# Substitutions in a minibinder against a putative pre-16S rRNA nuclease

The target was a putative bacterial pre-16S rRNA nuclease: MGDLGRVMALDVGDARIGVAFSDPLRVIASPHGVVKAAPRAVALAELKRMAAEREAVLVVAGLPLESSGDEGPQAAKVRAFMEEFSREIPLPVVLQDERLTTVSAERVLISANMRRENRRGVVDKVAAAHILQAWLDRAASRRAAAE

The starting design was a 94-residue minibinder: QKYEINDGKIKVYVYFAVEPTGKVEIVEVFDLKKNKNSQGVFELDGKDTMILRVIRDGDNIEVRVGLYVKKDLTEKEKEEKVKLVKEFVEKLLQ

Co-folded model of the target and the binder:
Amino acid sequence: MGDLGRVMALDVGDARIGVAFSDPLRVIASPHGVVKAAPRAVALAELKRMAAEREAVLVVAGLPLESSGDEGPQAAKVRAFMEEFSREIPLPVVLQDERLTTVSAERVLISANMRRENRRGVVDKVAAAHILQAWLDRAASRRAAAE
Amino acid sequence: QKYEINDGKIKVYVYFAVEPTGKVEIVEVFDLKKNKNSQGVFELDGKDTMILRVIRDGDNIEVRVGLYVKKDLTEKEKEEKVKLVKEFVEKLLQ
Repeated sequence: MGDLGRVMALDVGDARIGVAFSDPLRVIASPHGVVKAAPRAVALAELKRMAAEREAVLVVAGLPLESSGDEGPQAAKVRAFMEEFSREIPLPVVLQDERLTTVSAERVLISANMRRENRRGVVDKVAAAHILQAWLDRAASRRAAAE
Repeated sequence: QKYEINDGKIKVYVYFAVEPTGKVEIVEVFDLKKNKNSQGVFELDGKDTMILRVIRDGDNIEVRVGLYVKKDLTEKEKEEKVKLVKEFVEKLLQ
């Protein structure tokens, strides 16, 4: 059995990037923080610092496919960002289909329960955690099946 | 490692890591749908940090447990910890 290690997850948006991390054993995902998406060089530097501080070994990014399953403009933006990410940060990247999560519904519920100007930041990092948790659950199921 | 409870309806997977080399930091634990999937952070026997996720799929329940211990454990010590985990899970899912 190889060692696992923390997984970093990103919810890449136009204005903000939500960040989550798993525990080292990859059991649960936790919201971590939010990074401004622009300027891009500043965003990438901050993400690099976060990944290094937490010793992340893998990055999962949400891929916002259209309901048809086709990639639209948002998915293209995410792919472009993650290509640049990969040039700057030497970690493996996996793109996770966001249709496998209930991210939109959860954003609404969390927003309704928050007060103050931090509402948007909380929604973004919780969305990243949901993306990551879906990935962790599927990865764990594959490990269980292989045993 | 896989363990079964309640006539095989509950499957428990326990994983170990040594805490001192990678302090477990969970900033926020959330559970948005307690009737379906749930998770939490606990102390096992007042000592070890236990991260637990419950996944429900029909009548089947899968429990994934990350147990962060203070030192490398012998196989006998791991078996003792697993026994405590199983007892905790049984009470949790009553």

The site combined a target loop and strand, spanning D23 to P31, with a helical surface bearing target H130, Q133, D137, A140 and A144. Binder Y15, A17 and Y68 gathered around target L25, Q39 and I51 met target I28, and R53 paired with target D137. Below, residues belong to the binder unless assigned to the target. All structures and binding outcomes were computed, not measured.

## Candidate 1

With F to T at position 30, R to L at position 53 and V to N at position 65 engineered in, the binder was predicted to be a far looser partner. R53, on strand 4, had lain against target I28 and Q133 and formed a salt bridge with target D137, which leucine cannot do. No reliable pose emerged, and any of the substitutions could have contributed.

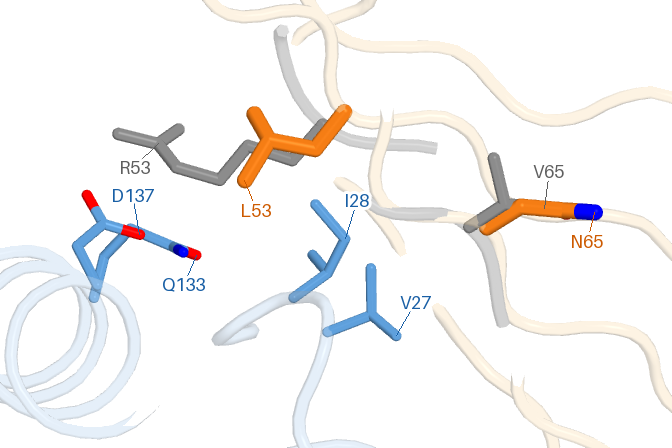
R to L at position 53 and V to N at position 65 (old side chains gray, new orange), with target V27, I28, Q133 and D137 (blue). The close-ups each come from a single predicted structure, whose polar contacts are dashed; the text follows the consensus of the predictions, so the two can differ.

## Candidate 2

The binder was altered by K to R at positions 23 and 33 and R to Q at position 53. Its predicted grip loosened greatly, and its placement became uncertain. Both loop substitutions conserved charge, so the likelier cause was neutral glutamine's inability to form a salt bridge with target D137.

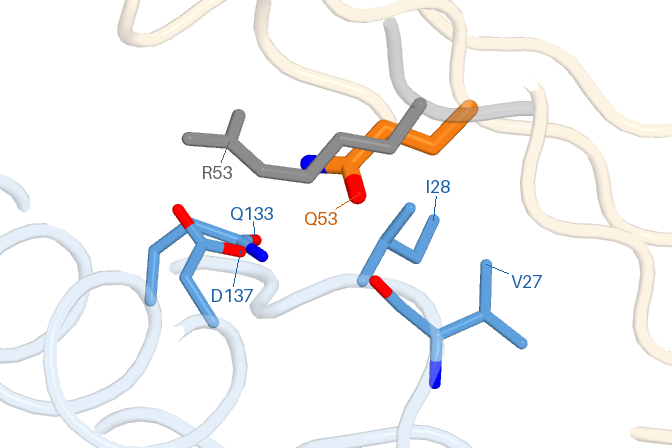
R to Q at position 53, with target I28, Q133 and D137.

## Candidate 3

Carrying V to A at position 24 and F to L at position 30, the binder underperformed the running best in predicted binding. Position 24 made no lasting contact in either form, and both residues at 30 only grazed target H130. Both loop side chains shrank, but the contacts did not explain the loss.

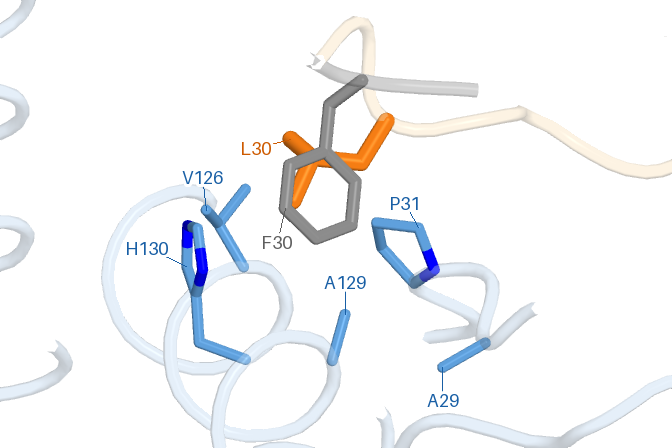
F to L at position 30, with target P31, A129 and H130.

## Candidate 4

For A to Y at position 17, L to A at position 32, R to K at position 53 and R to H at position 64, the prediction was, in short, much worse. No dependable pose remained. Tyrosine may have crowded target L25, where alanine had fitted, and lysine, although positive, may not have reproduced arginine's pairing with target D137.

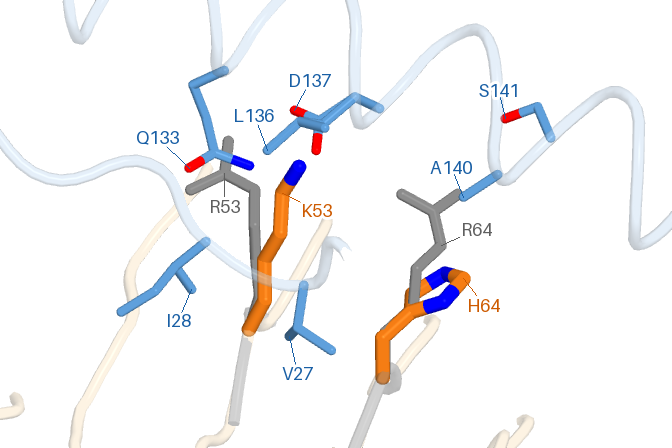
R to K at position 53 and R to H at position 64, overlaid on the earlier pose, with target Q133, D137 and A140.

## Candidate 5

The substitution set E to L at position 28, F to L at position 30 and L to F at position 67 stood about level with the running best in predicted binding. The pose shifted: L28 settled against target I28, and the backbone of binder V27 hydrogen-bonded to target S30, while R53 left target I28. Gains and losses may have cancelled, and the set was not kept.

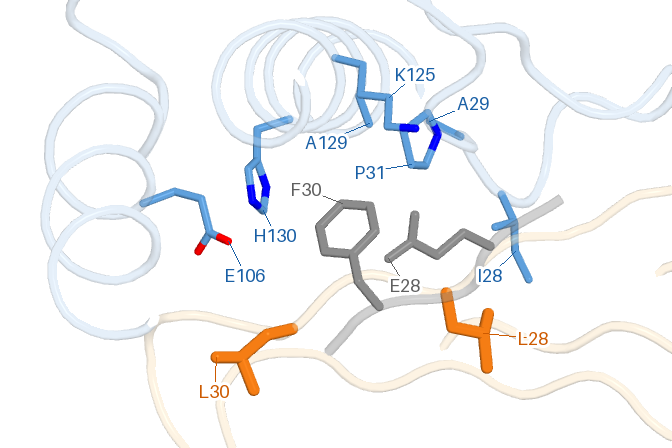
F to L at position 30 and E to L at position 28, with target I28, P31 and H130.

## Candidate 6

Given V to E at position 24, E to D at position 25, E to V at position 28 and Y to I at position 68, the binder was modelled as a much looser partner. It could not be placed reliably. Y68, on strand 5, had hydrogen-bonded to target D23 and the backbone of target L25, and isoleucine lacks its hydroxyl. Shortening E25 may also have strained its salt bridge with target R54.

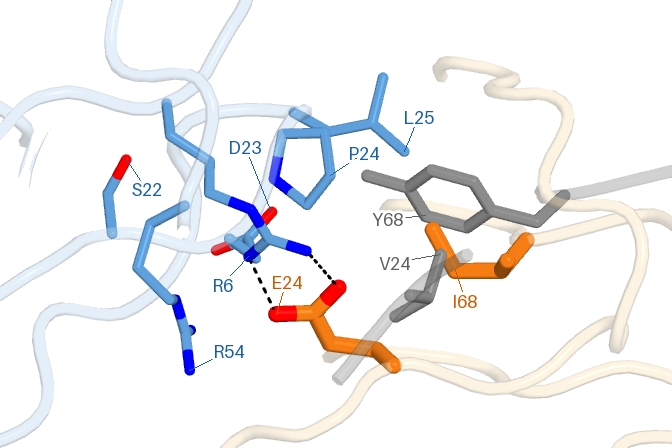
Y to I at position 68 and V to E at position 24, with target D23, L25 and R54.

## Candidate 7

The binder received L to F at position 32 and R to S at position 53, and its computed grip weakened sharply. No clear pose was found. Since L32 had made no steady contact, suspicion fell on serine, too short and uncharged to replace arginine opposite target D137.

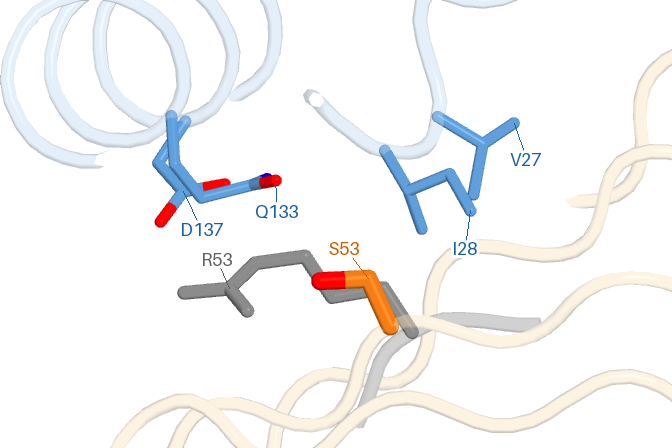
R to S at position 53, with target I28, Q133 and D137.

## Candidate 8

Bearing L to M at position 52 and R to Y at position 64, the binder outperformed the start in predicted binding and became the running best. Position 52 still only brushed target V27 and I28. On strand 5, Y64 covered target A140 and A144, whereas arginine had reached only the former. A flat ring plausibly suited these small helical side chains, although R53 lost its packing against target D137.

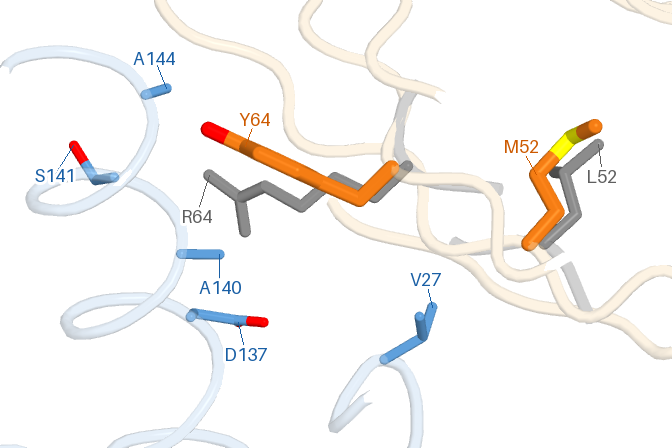
R to Y at position 64 and L to M at position 52, with target V27, A140 and A144.

## Candidate 9

The computed verdict on Y to E at position 13 and A to M at position 17 was simple: far worse. These strand 2 residues had rested on target A144 and L25, respectively, and the variant had no trustworthy pose. Charge beside a nonpolar patch, or bulk in a small space, could have been responsible.

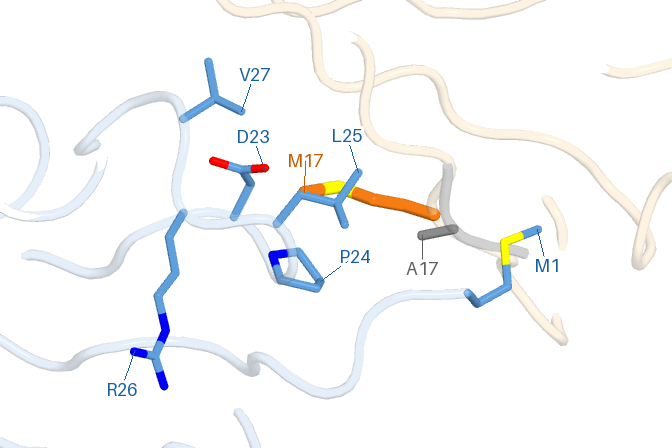
A to M at position 17, overlaid on the earlier pose, with target P24 and L25.

## Candidate 10

The set Y to F at position 13, Y to E at position 15 and Y to I at position 64 ranked below the running best in predicted binding. F13 and E15 retained target A144 and L25, respectively. I64 held target A140 but exchanged target A144 for target V27, perhaps fitting the helix less well despite a new hydrogen bond from E62 to target S141.

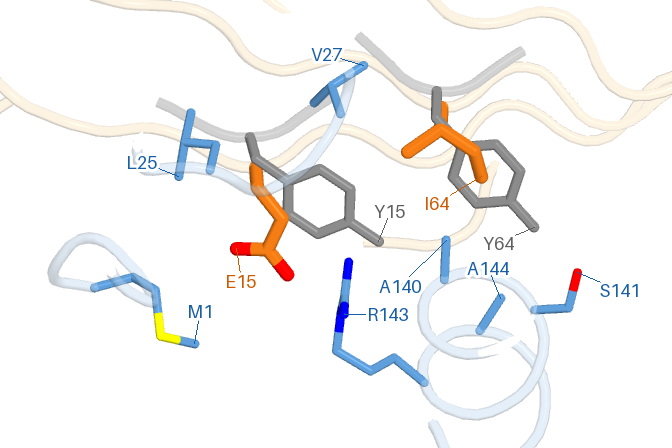
Y to I at position 64 and Y to E at position 15, with target L25, A140 and A144.

## Candidate 11

Introducing K to H at position 2, E to D at position 28, I to R at position 55 and V to L at position 65 gave a looser predicted partner. Yet H2 hydrogen-bonded to target E147, and R55 gained a salt bridge to target D137 and a hydrogen bond to target S141. These contacts did not explain the loss, though polar bonds do not always repay the cost of shedding water.

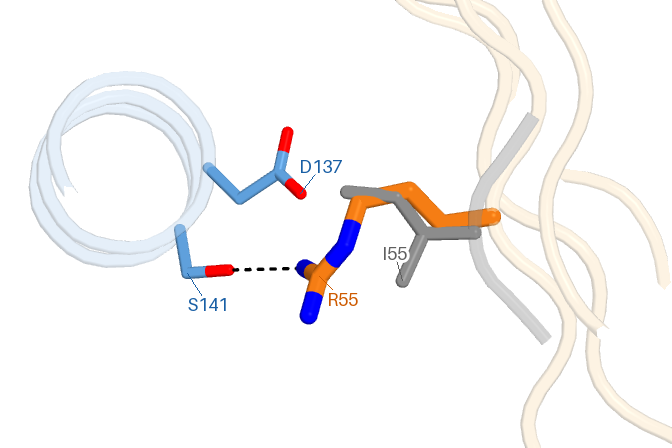
I to R at position 55, with target D137 and S141.

## Candidate 12

The binder was altered by Y to E at position 15, Q to S at position 39 and I to L at position 51. Its predicted grip tightened, making it the running best. All three strand positions kept their partners: target L25 for E15, target I28 for S39, and target D23, V27 and I28 for L51. Leucine's different branching may have fitted that largely nonpolar patch better.

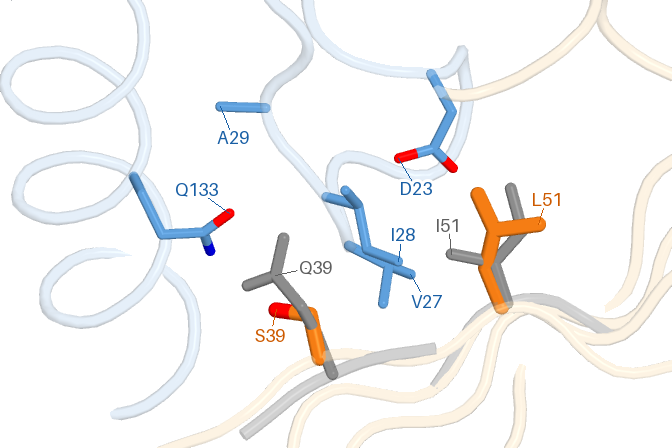
I to L at position 51 and Q to S at position 39, with target D23, V27 and I28.

## Candidate 13

With V to Q at position 24 and G to R at position 66, the binder fell far behind the running best in predicted binding. G66, on strand 5, had lain just within reach of target L25 and V27. A long, charged side chain probably found no room there, although no reliable pose was available to confirm this.

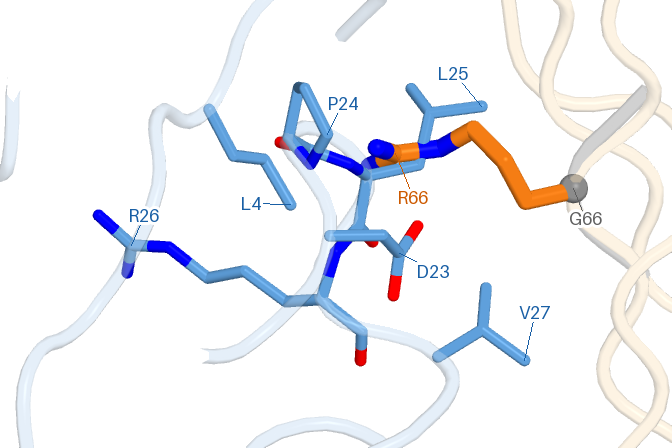
G to R at position 66, overlaid on the earlier pose, with target L25 and V27.

## Candidate 14

Taken together, T to I at position 21, E to P at position 25, S to K at position 39 and R to Y at position 53 were predicted to be much worse. The pose became uncertain. Tyrosine could not preserve the salt bridge to target D137, while lysine beside target I28, or proline in the loop, may have added to the damage.

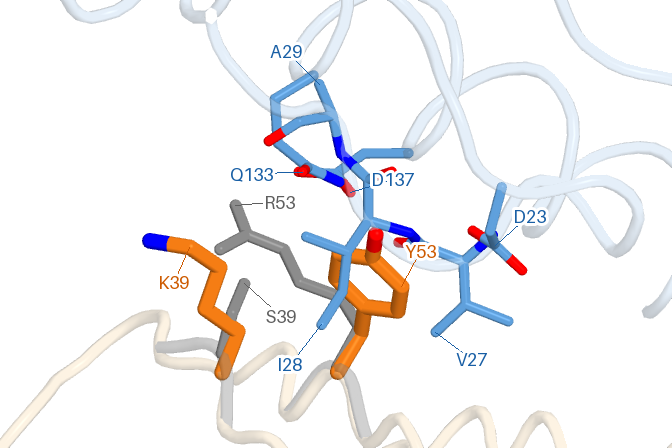
R to Y at position 53 and S to K at position 39, overlaid on the earlier pose, with target I28 and D137.

## Candidate 15

The pair G to M at position 40 and Y to M at position 64 stood below the running best in computed binding. Position 40 still skimmed target I28, M64 met target A140 as tyrosine had, and E62 gained a hydrogen bond to target S141. The contacts left the decline unexplained, but it was consistent with a preference for a ring at 64.

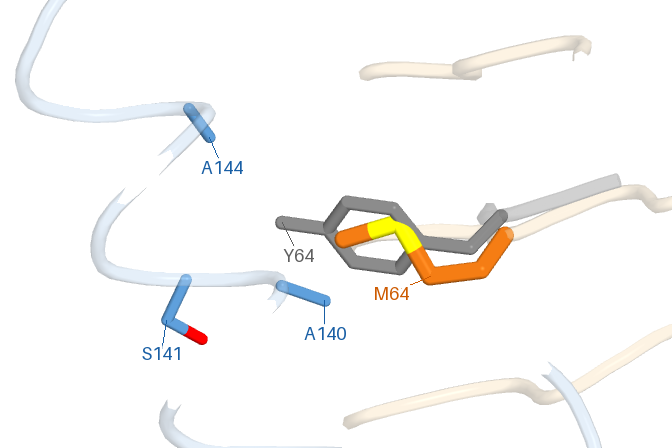
Y to M at position 64, with target A140, S141 and A144.

## Candidate 16

After E to I at position 4, E to Y at position 15, S to Q at position 39 and M to L at position 52, the binder was predicted to be an essentially unchanged partner and was not kept. The pose shifted, but contacts at these positions stayed the same. Three substitutions were reversions, suggesting that L51 and Y64 had mattered more to the earlier gains, although neither was tested alone.

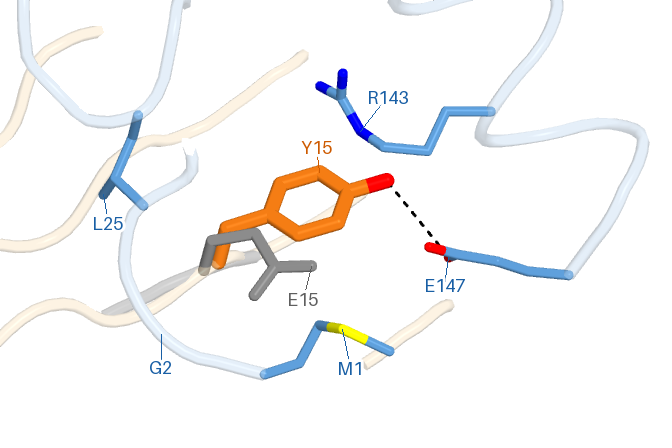
E to Y at position 15, with target L25, R143 and E147.

## Candidate 17

The binder took P to M at position 20, G to L at position 22, S to G at position 38 and M to L at position 52. Its modelled grip tightened, and it became the running best. Among these residues, only L22 gained a contact, a glancing one with target P24. Nearby, however, V24 and I26 closed onto target I28, and E25 onto target P31, suggesting that the loop had been reshaped.

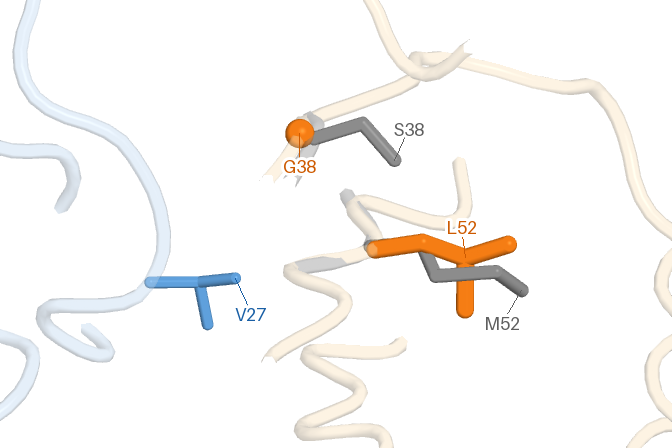
M to L at position 52 and S to G at position 38, with target V27.

## Candidate 18

Carrying F to L at position 16, E to Y at position 28 and L to I at position 67, the binder greatly underperformed the running best in predicted binding. Y28 preserved glutamate's hydrogen bond and packing with target H130, I67 still brushed target L25, and L16 lost only faint contacts with target M1 and G2. Such small differences did not account for the drop.

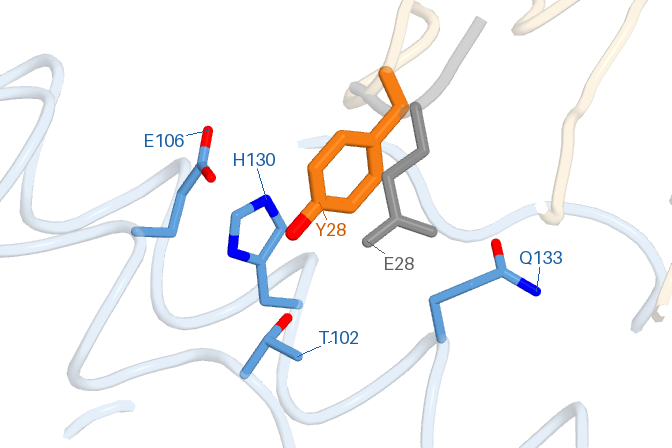
E to Y at position 28, with target T102, E106 and H130.

## The resulting design

Candidate 17 was the overall best, far ahead of the start in predicted binding. It carried E15, M20, L22, G38, S39, L51 and Y64, with position 52 restored to leucine.

Its sequence was: QKYEINDGKIKVYVEFAVEMTLKVEIVEVFDLKKNKNGSGVFELDGKDTMLLRVIRDGDNIEVYVGLYVKKDLTEKEKEEKVKLVKEFVEKLLQ

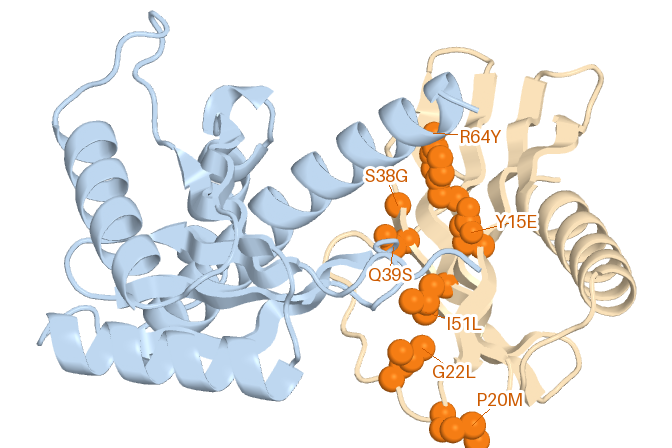
The final complex, with the target pale blue, the binder pale orange and side chains differing from the start as orange spheres.

## What the target wants from a binder

Along the target's helical surface, the predictions favored arginine at 53, paired with target D137, and tyrosines at 64 and 13 against target A140 and A144. At the target's loop and strand, they favored hydrogen-bonding Y68, nonpolar L51 and small residues at 17 and 66. Binder residues 24 to 28 extended the interface across target I28, P31 and H130, while positions 15 and 39 tolerated both side chains seen in the running bests.

The predictions argued against bulk at 17 or 66, negative charge at 13 and loss of the tyrosine at 64 or 68. Every candidate replacing R53, even with lysine, fared far worse, and extra polar bonds did not guarantee improvement. Because substitutions always came in groups, each of these preferences remains an inference.